A nanobody at this site on a CENP-V/GFA domain-containing protein has to meet mixed chemistry: strands rich in methionine and aromatic side chains, bordered by loops that present prolines, polar groups and exposed backbone. It must cover the nonpolar surface without stripping polar atoms of their partners.

Target sequence: MATTFSGGCLCGRVRYTCTAEPMMAGHCHCEDCRRSSGTGHSSHLAVSADHVSMTGTTKAYVRPSASGNPVTRAFCPECGAPVFSTNPTLPGLLFLRASSLDDLEVFKPQMHVWTMRAPTWDAPSGVLPAYDKMPPGM

Starting nanobody: EVQLVESGGGLVQPGGSLRLSCAASGYTSSLFATGWYRQAPGKGREFVAAIFFNGYSYYADSVKGRFTISRDNSKNTVYLQMNSLRAEDTAVYYCAAMESFEMGFQYWGQGTQVTVSS

Predicted structure:
Amino acid sequence: MATTFSGGCLCGRVRYTCTAEPMMAGHCHCEDCRRSSGTGHSSHLAVSADHVSMTGTTKAYVRPSASGNPVTRAFCPECGAPVFSTNPTLPGLLFLRASSLDDLEVFKPQMHVWTMRAPTWDAPSGVLPAYDKMPPGM
Amino acid sequence: EVQLVESGGGLVQPGGSLRLSCAASGYTSSLFATGWYRQAPGKGREFVAAIFFNGYSYYADSVKGRFTISRDNSKNTVYLQMNSLRAEDTAVYYCAAMESFEMGFQYWGQGTQVTVSS
């Protein structure tokens, strides 16, 4: 399988390649995402871990989400850059941080979620669907 | 509060098929994903399949090619079509739903029994 895209942390100690297209992509404005990204939101793309090869060592921080499920957030311990997160109820999925991408255009966001928490200086774009918590009709 | 009601379980012979339904109600906004888990006697709850808001489907390796998850938005219903059933598919099947990207599944149905036996 050929590499579709790649990325890594700021210092280059953590690197990954992925051989599949992202399954979905979007922005989350919830408090945990804001605090773990260092801005008013975080940006994620979901991929199957089976298609990701990673070198270097991440450090993990585990925190229960609002639903009580433990979310693992992995970052480079040398430079602090976030790389991905996981949730045990979705085994085999990685939520890569779009900020870690080499080619930024791999990230094609489809919506904003938790916009009720968005600050005025980091407002959701008018081009994408935006949901107070979740998309309607689902 | 979100409510999920499963139906369609039953007894079936190996190689047979069943279709499970999960009807969702009681929410004020959409769900990010709806999916299926199963639990066999003496085992932990195991992920089976999920469908996301954008229509993407995700399957456990053990069911790929045999099970298909789908959604009818007009009925707020998610289906699990189970083909080529095997004895190891015997379990209580639970519908589950989640609100956001990383949060994981937080709403659960009561379960429906699937028994695959000759």

Numbering is sequential along each chain, not by an antibody scheme. All structures and all gains or losses in binding are computed predictions, unconfirmed by experiment. Each variant is built on and compared with the parent, the best design so far.

## Variant 1

M103Y+G104A alters the binder's CDR3. Met103 rests against the target's Ser65, Ala66 and Trp114, and its backbone hydrogen-bonds to Ser65, Ser67, Asn69 and Asn87. Gly104 only grazes the surface.

In silico the variant is level with the parent, which is kept. Tyr103 retains only Asn87 and Trp114, while Ala104 meets Asn69, so gains may offset losses.

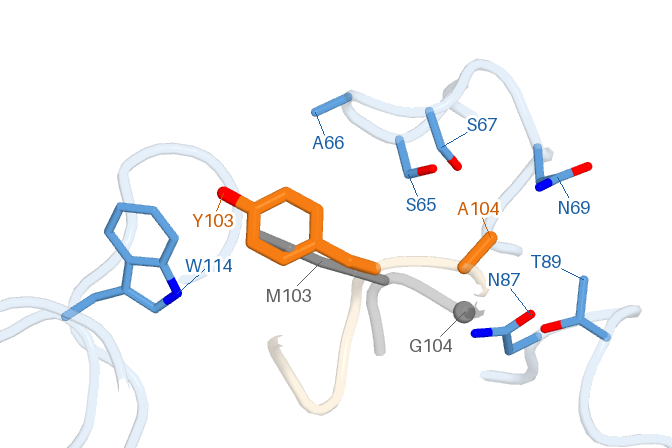
M103Y+G104A, with old side chains gray, new ones orange and target residues, including Ser65, Asn69 and Trp114, blue. Only one of the repeated predictions is pictured each time, with dashes for its possible hydrogen bonds; a bond that most other predictions lack is treated as absent in the text.

## Variant 2

In F53L+S100R+F101K, CDR2 gives up Phe53, which lies on the target's Met24, Gln110 and Met111. In CDR3, Ser100 makes little contact, while Phe101 sits among the target's Ala25, Gly26, His44, Phe95, Met111 and Val113.

The variant greatly underperforms in silico and yields no reliable pose. Burying lysine in a mostly nonpolar patch is a plausible cost, though the other changes may contribute.

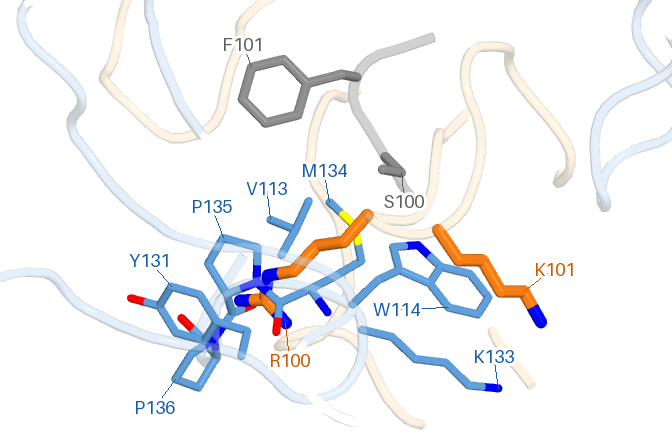
F101K and S100R laid onto the parent's pose, with the target's Val113, Trp114 and Met134.

## Variant 3

S30V+F52K+F53M+M103Q spans all three CDRs. Besides Phe53 and Met103, it replaces Ser30, which hydrogen-bonds to the target's tail backbone from Pro135 to Met138, and Phe52, which covers the target's Met24 and Leu90.

This combination underperforms by a wide margin in silico. The binder cannot be placed with confidence, and one possible cause is a lysine where two hydrophobic side chains need covering.

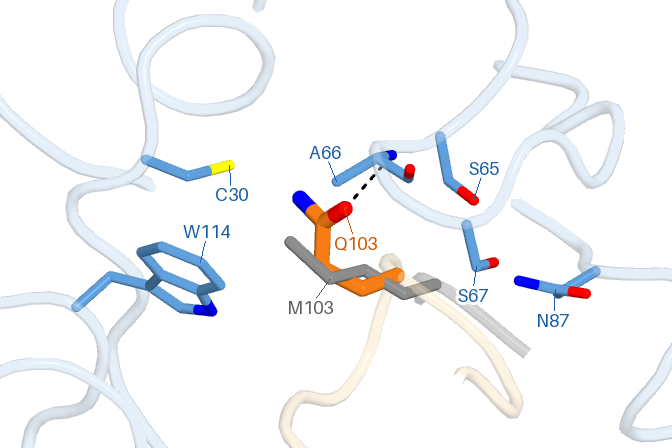
M103Q beside the target's Ser65, Asn87 and Trp114.

## Variant 4

S29D+S30L+L31I+G104H removes Ser30, bonded to the target's tail, and three residues with only glancing contacts.

The computed result is a tie, and the parent stays. The pose shifts: Leu30 and Ile31 find no stable partner, and His104 meets the target's Ser65. The Ser30 hydrogen bonds appear dispensable, at least when the binder can resettle.

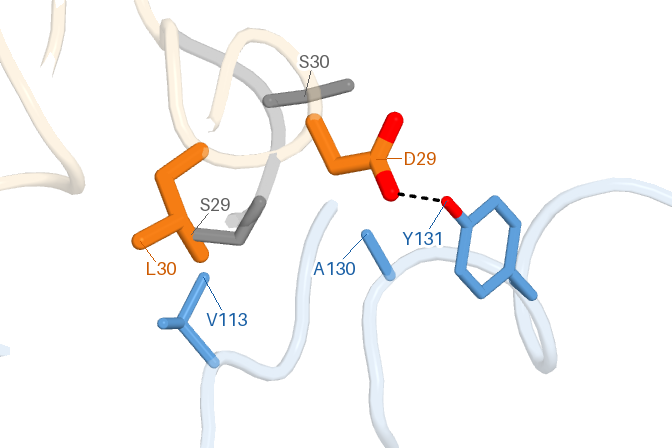
S30L and S29D near the target's Ala130 and Tyr131, with the parent laid onto the new pose.

## Variant 5

F32L+Y58K+F101P replaces three aromatic residues. Phe32 touches the target's Met24 and Met111, Tyr58 lies along Met23 and Pro91 to Leu93, and Phe101 occupies the patch around His44 and Phe95.

The variant underperforms in silico, with no dependable pose. Lost nonpolar coverage at 58 and 101, or proline's constraint on CDR3, could be responsible.

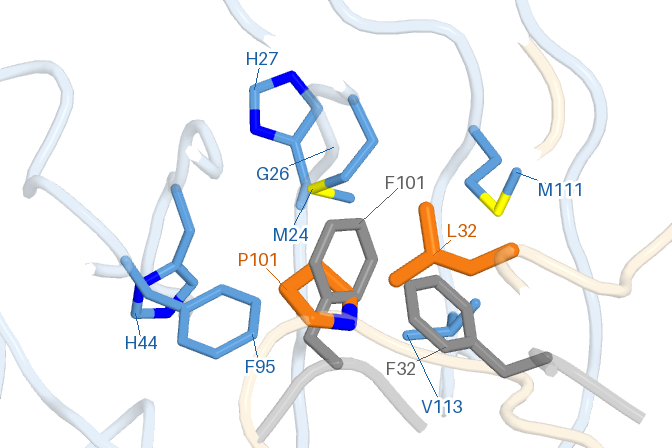
F101P and F32L with the target's Met24, His44, Phe95 and Met111.

## Variant 6

S29F+F32L+Y56H again trims Phe32 over the target's Met24 and Met111. Ser29 brushes the target's tail, and Tyr56 leans on its Met23.

The variant outperforms in silico and becomes the parent. Leu32 and His56 keep their predecessors' partners, Phe29 has no lasting contact, and the binder's Phe52 now reaches Met23. Smaller side chains may let CDR2 settle against the methionines. Leu32 is evidently acceptable, which points to the other changes in variant 5.

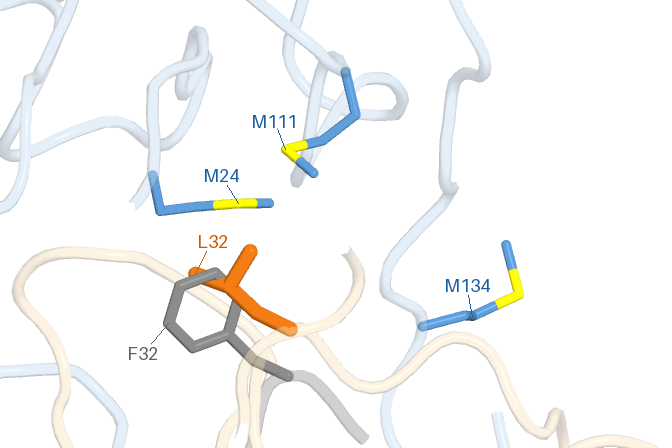
F32L next to the target's Met24, Met111 and Met134.

## Variant 7

E102G+M103R+G104A+F105S rewrites much of CDR3. Glu102 forms salt bridges with the target's Arg73 and Arg97, Met103 touches Cys30, Ser65 and Trp114, Gly104 makes little contact, and Phe105 covers Thr89 and Leu90.

It outperforms the parent in silico, and all four changes carry forward. The backbones of Gly102 and Arg103 bond to the target's Arg73 and Asn87, Ala104 fits against Asn69 and Pro88, and Ser105 skims Thr89. The binder's Ala33, Phe52 and Tyr58 now engage Leu90, suggesting that a slimmer CDR3 lets them approach.

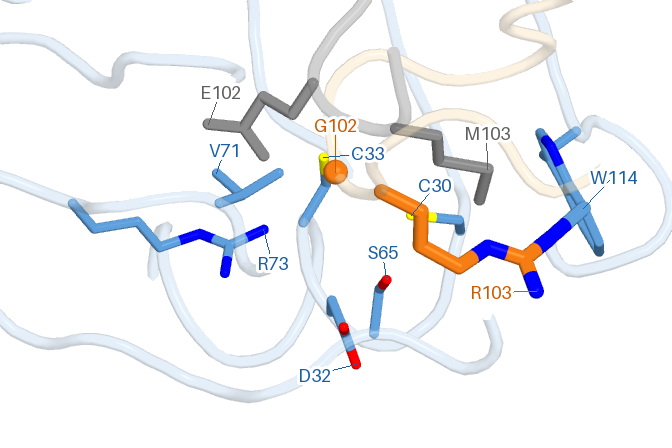
E102G and M103R with the target's Cys30, Ser65, Arg73 and Trp114.

## Variant 8

L32F+G102D+S105F restores two phenylalanines and adds an acid. Leu32 contacts the target's Met24, Met111 and Val113, Gly102 bonds to Arg73, and Ser105 sits near Thr89.

In silico this underperforms severely. Asp102 pairs with Arg73 and Phe105 covers Leu90, but the binder's Ala33 and Tyr58 lose that leucine. The added bulk may displace contacts worth more than the salt bridge.

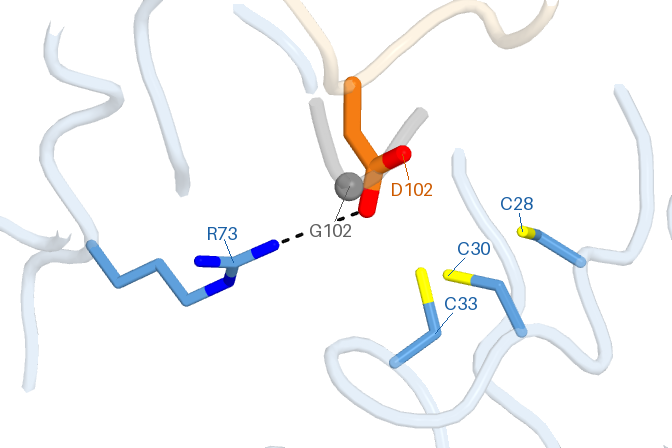
G102D beside the target's Arg73, Cys28, Cys30 and Cys33.

## Variant 9

Y27W+S100D+F101L changes Tyr27, which has no regular partner, Ser100, which touches the target's Trp114, and Phe101, now nested among Met24, Gly26 to Cys28, His44, Phe95 and Val113.

The variant roughly matches the parent in silico and is not adopted. Leu101 keeps Met24, His44 and Phe95, Asp100 hydrogen-bonds to Trp114, and Trp27 reaches the target's Lys133 and Met134. These additions may compensate for leucine's smaller footprint.

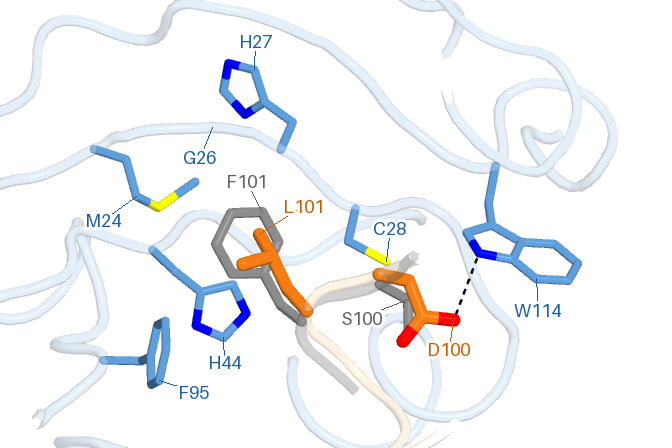
F101L and S100D with the target's Met24, His44, Phe95 and Trp114.

## Variant 10

L32K+E99V+S100Y alters Leu32, on the target's methionines, and two neighbours of its Trp114: Glu99, bonded through the backbone, and Ser100.

The design heavily underperforms in silico, and no trustworthy pose emerges. A charge against the methionines or crowding by Tyr100 might explain it.

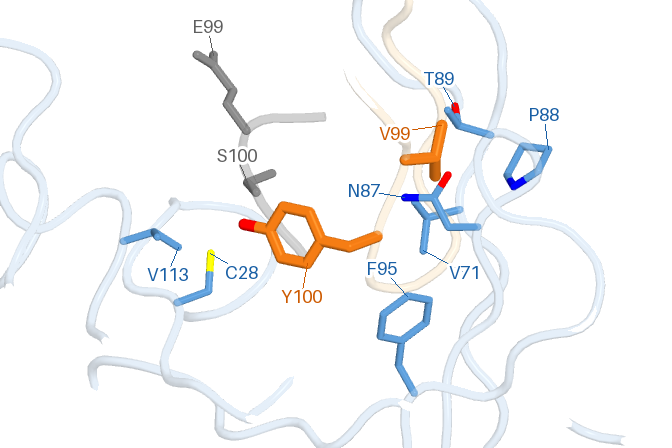
S100Y and E99V laid onto the parent's pose, with the target's Asn87, Thr89 and Phe95.

## Variant 11

Y27D+Y107D puts acids in place of two binder tyrosines, neither in steady contact with the target.

Performance in silico is essentially unchanged, and the parent stands. Asp27 just grazes the target's Asp132 and Asp107 stays clear, consistent with both being peripheral in this pose.

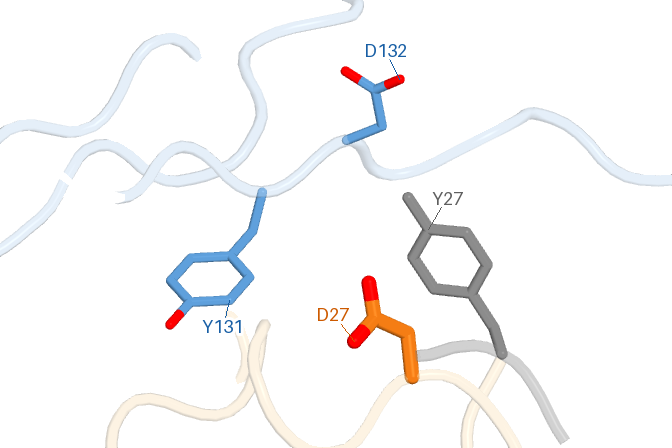
Y27D near the target's Tyr131 and Asp132, with the parent laid onto the new pose.

## Variant 12

N54L+F101M+Q106E replaces the nested Phe101, the unengaged Gln106, and Asn54, which hydrogen-bonds to the target's Gln110 and Met23 backbone.

The parent far outperforms this variant in silico. Leu54 touches Gln110 but cannot make those bonds, Met101 misses the target's Phe95 and Val113, and several contacts with Leu90 disappear. Both the polar and the packing losses probably matter.

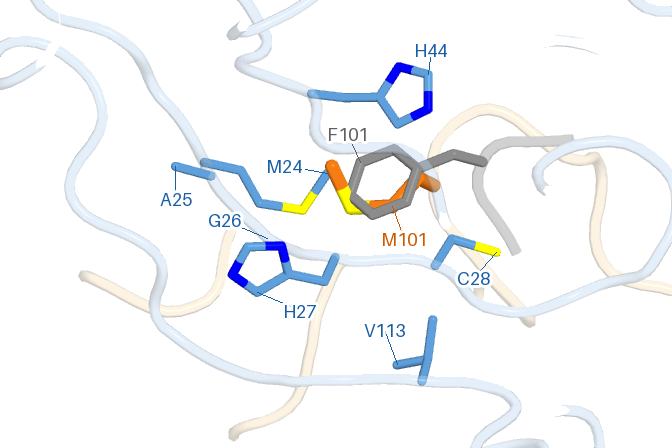
F101M among the target's Met24, Gly26, Cys28 and His44.

## Variant 13

Y27G+N54I+Y58N+G102F changes the free Tyr27 and three hydrogen-bonding residues: Asn54 at the target's Met23 and Gln110, Tyr58 at the Leu90 and Pro91 backbone, and Gly102 at Arg73.

The variant underperforms sharply in silico and has no credible pose. It may suffer from both lost CDR2 bonds and a ring crowded against Arg73.

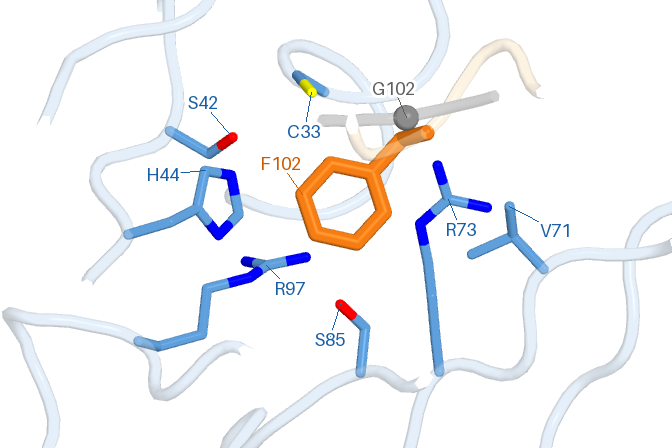
G102F with the target's His44, Val71, Arg73 and Arg97.

## Variant 14

F52S+F101Y brings hydroxyls to two phenylalanine sites. Phe52 covers the target's Met23, Met24, Leu90 and Leu93, and Phe101 fills the patch by His44 and Phe95.

In silico the pair greatly underperforms. With no reliable pose, the cause is uncertain: serine likely leaves nonpolar surface bare, and tyrosine's hydroxyl may fit poorly.

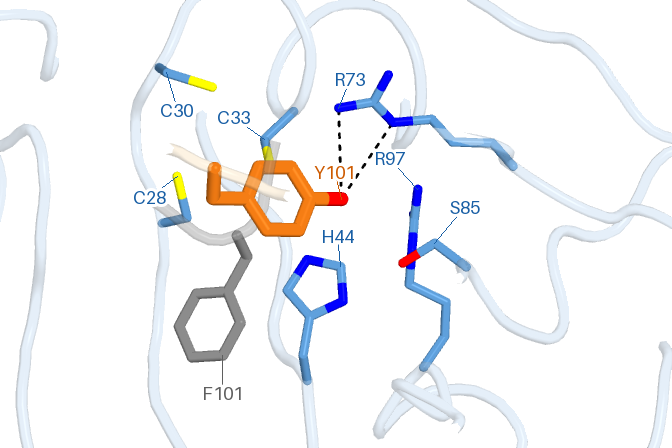
F101Y with the target's Cys28, His44 and Arg73.

## Variant 15

H56Y+S57A+F101P+S105F removes the Phe101 ring from its patch. It also changes His56, which bonds to the target's Met23 backbone, the unengaged Ser57, and Ser105 near the target's Thr89.

This set underperforms markedly in silico. Pro101 keeps only Met24 and His44, and Tyr56 lacks the hydrogen bond. Phe105 takes Leu90 as the binder's Ala33 contact and Tyr58 bond there vanish. An underfilled patch is a likely contributor.

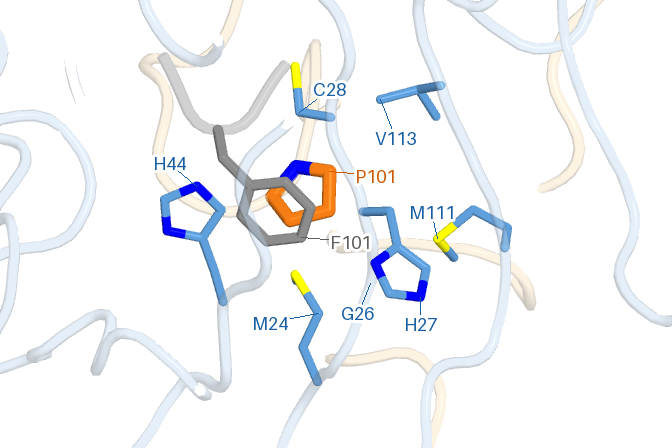
F101P with the target's Met24, His44 and Val113.

## Variant 16

L32F+A104G+S105F returns three positions to their starting residues. Leu32 lies on the target's Met24, Met111 and Val113, Ala104 on Asn69 and Pro88, and Ser105 beside Thr89.

The reversion underperforms by a large margin in silico. Phe32 leaves the methionines, Gly104 scarcely makes contact, and Phe105 covers Thr89 and Leu90. The same Ala33 and Tyr58 interactions go again, suggesting competition for Leu90, although S105F is never tested alone.

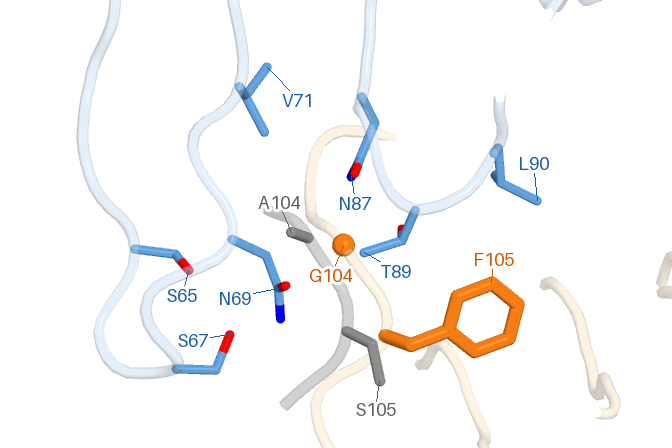
A104G and S105F with the target's Asn69, Thr89 and Leu90.

## Variant 17

F52L+Y107F shrinks Phe52, which spans the target's Met23, Met24, Leu90 and Leu93, and takes the hydroxyl from the unengaged Tyr107.

The variant far outperforms the parent in silico and replaces it. Leu52 keeps both methionines, and Phe107 brushes the target's tail. The pose shifts, bringing the binder's Val2 to Pro136 and Met138, and Tyr27 to Pro135, while Ala33 leaves Leu90 and Leu32 leaves Met111. The smaller leucine may permit this reseating, but the two changes cannot be separated.

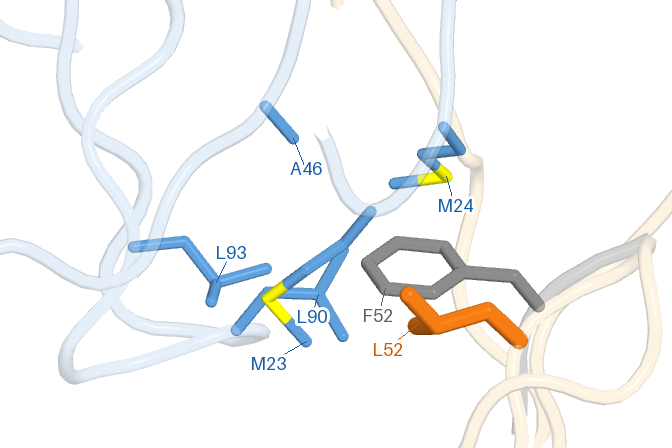
F52L with the target's Met23, Met24, Leu90 and Leu93.

## What the predictions favor

Variant 17 is the best design overall and far outperforms the start in silico, with a confidently modelled interface. It carries S29F+F32L+F52L+Y56H+E102G+M103R+G104A+F105S+Y107F.

Final sequence: EVQLVESGGGLVQPGGSLRLSCAASGYTFSLLATGWYRQAPGKGREFVAAILFNGHSYYADSVKGRFTISRDNSKNTVYLQMNSLRAEDTAVYYCAAMESFGRASQFWGQGTQVTVSS

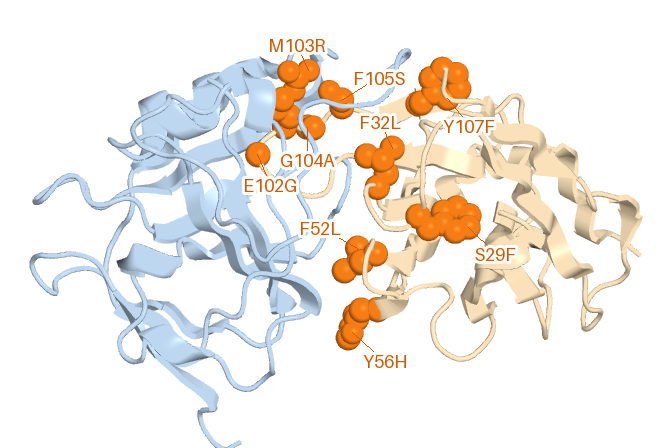
The final complex, with the target pale blue, the binder pale orange and side chains that differ from the start as orange spheres.

Every variant combines changes, so preferences at single positions are inferred. The predictions favor a nonpolar core: binder Phe101 against the target's Met24, His44 and Phe95, with Leu52 and Phe53 over the methionines and leucine at 32. Leucine at 101 is tolerated alongside other changes.

Around this core they favor hydrogen bonds, from binder Asn54 to the target's Met23 backbone and Gln110, and from Tyr58 to the Leu90 and Pro91 backbone. CDR3 does best with small residues at 102, 104 and 105, its backbone meeting the target's Arg73, Ser67 and Asn69. A salt bridge to Arg73 appears unnecessary.

The changes to avoid in the binder are those found only in underperforming variants: lysine at 32, 52, 58 or 101, serine at 52, proline, methionine or tyrosine at 101, aliphatic residues at 54, and a return to phenylalanine at 105 once CDR3 has been slimmed.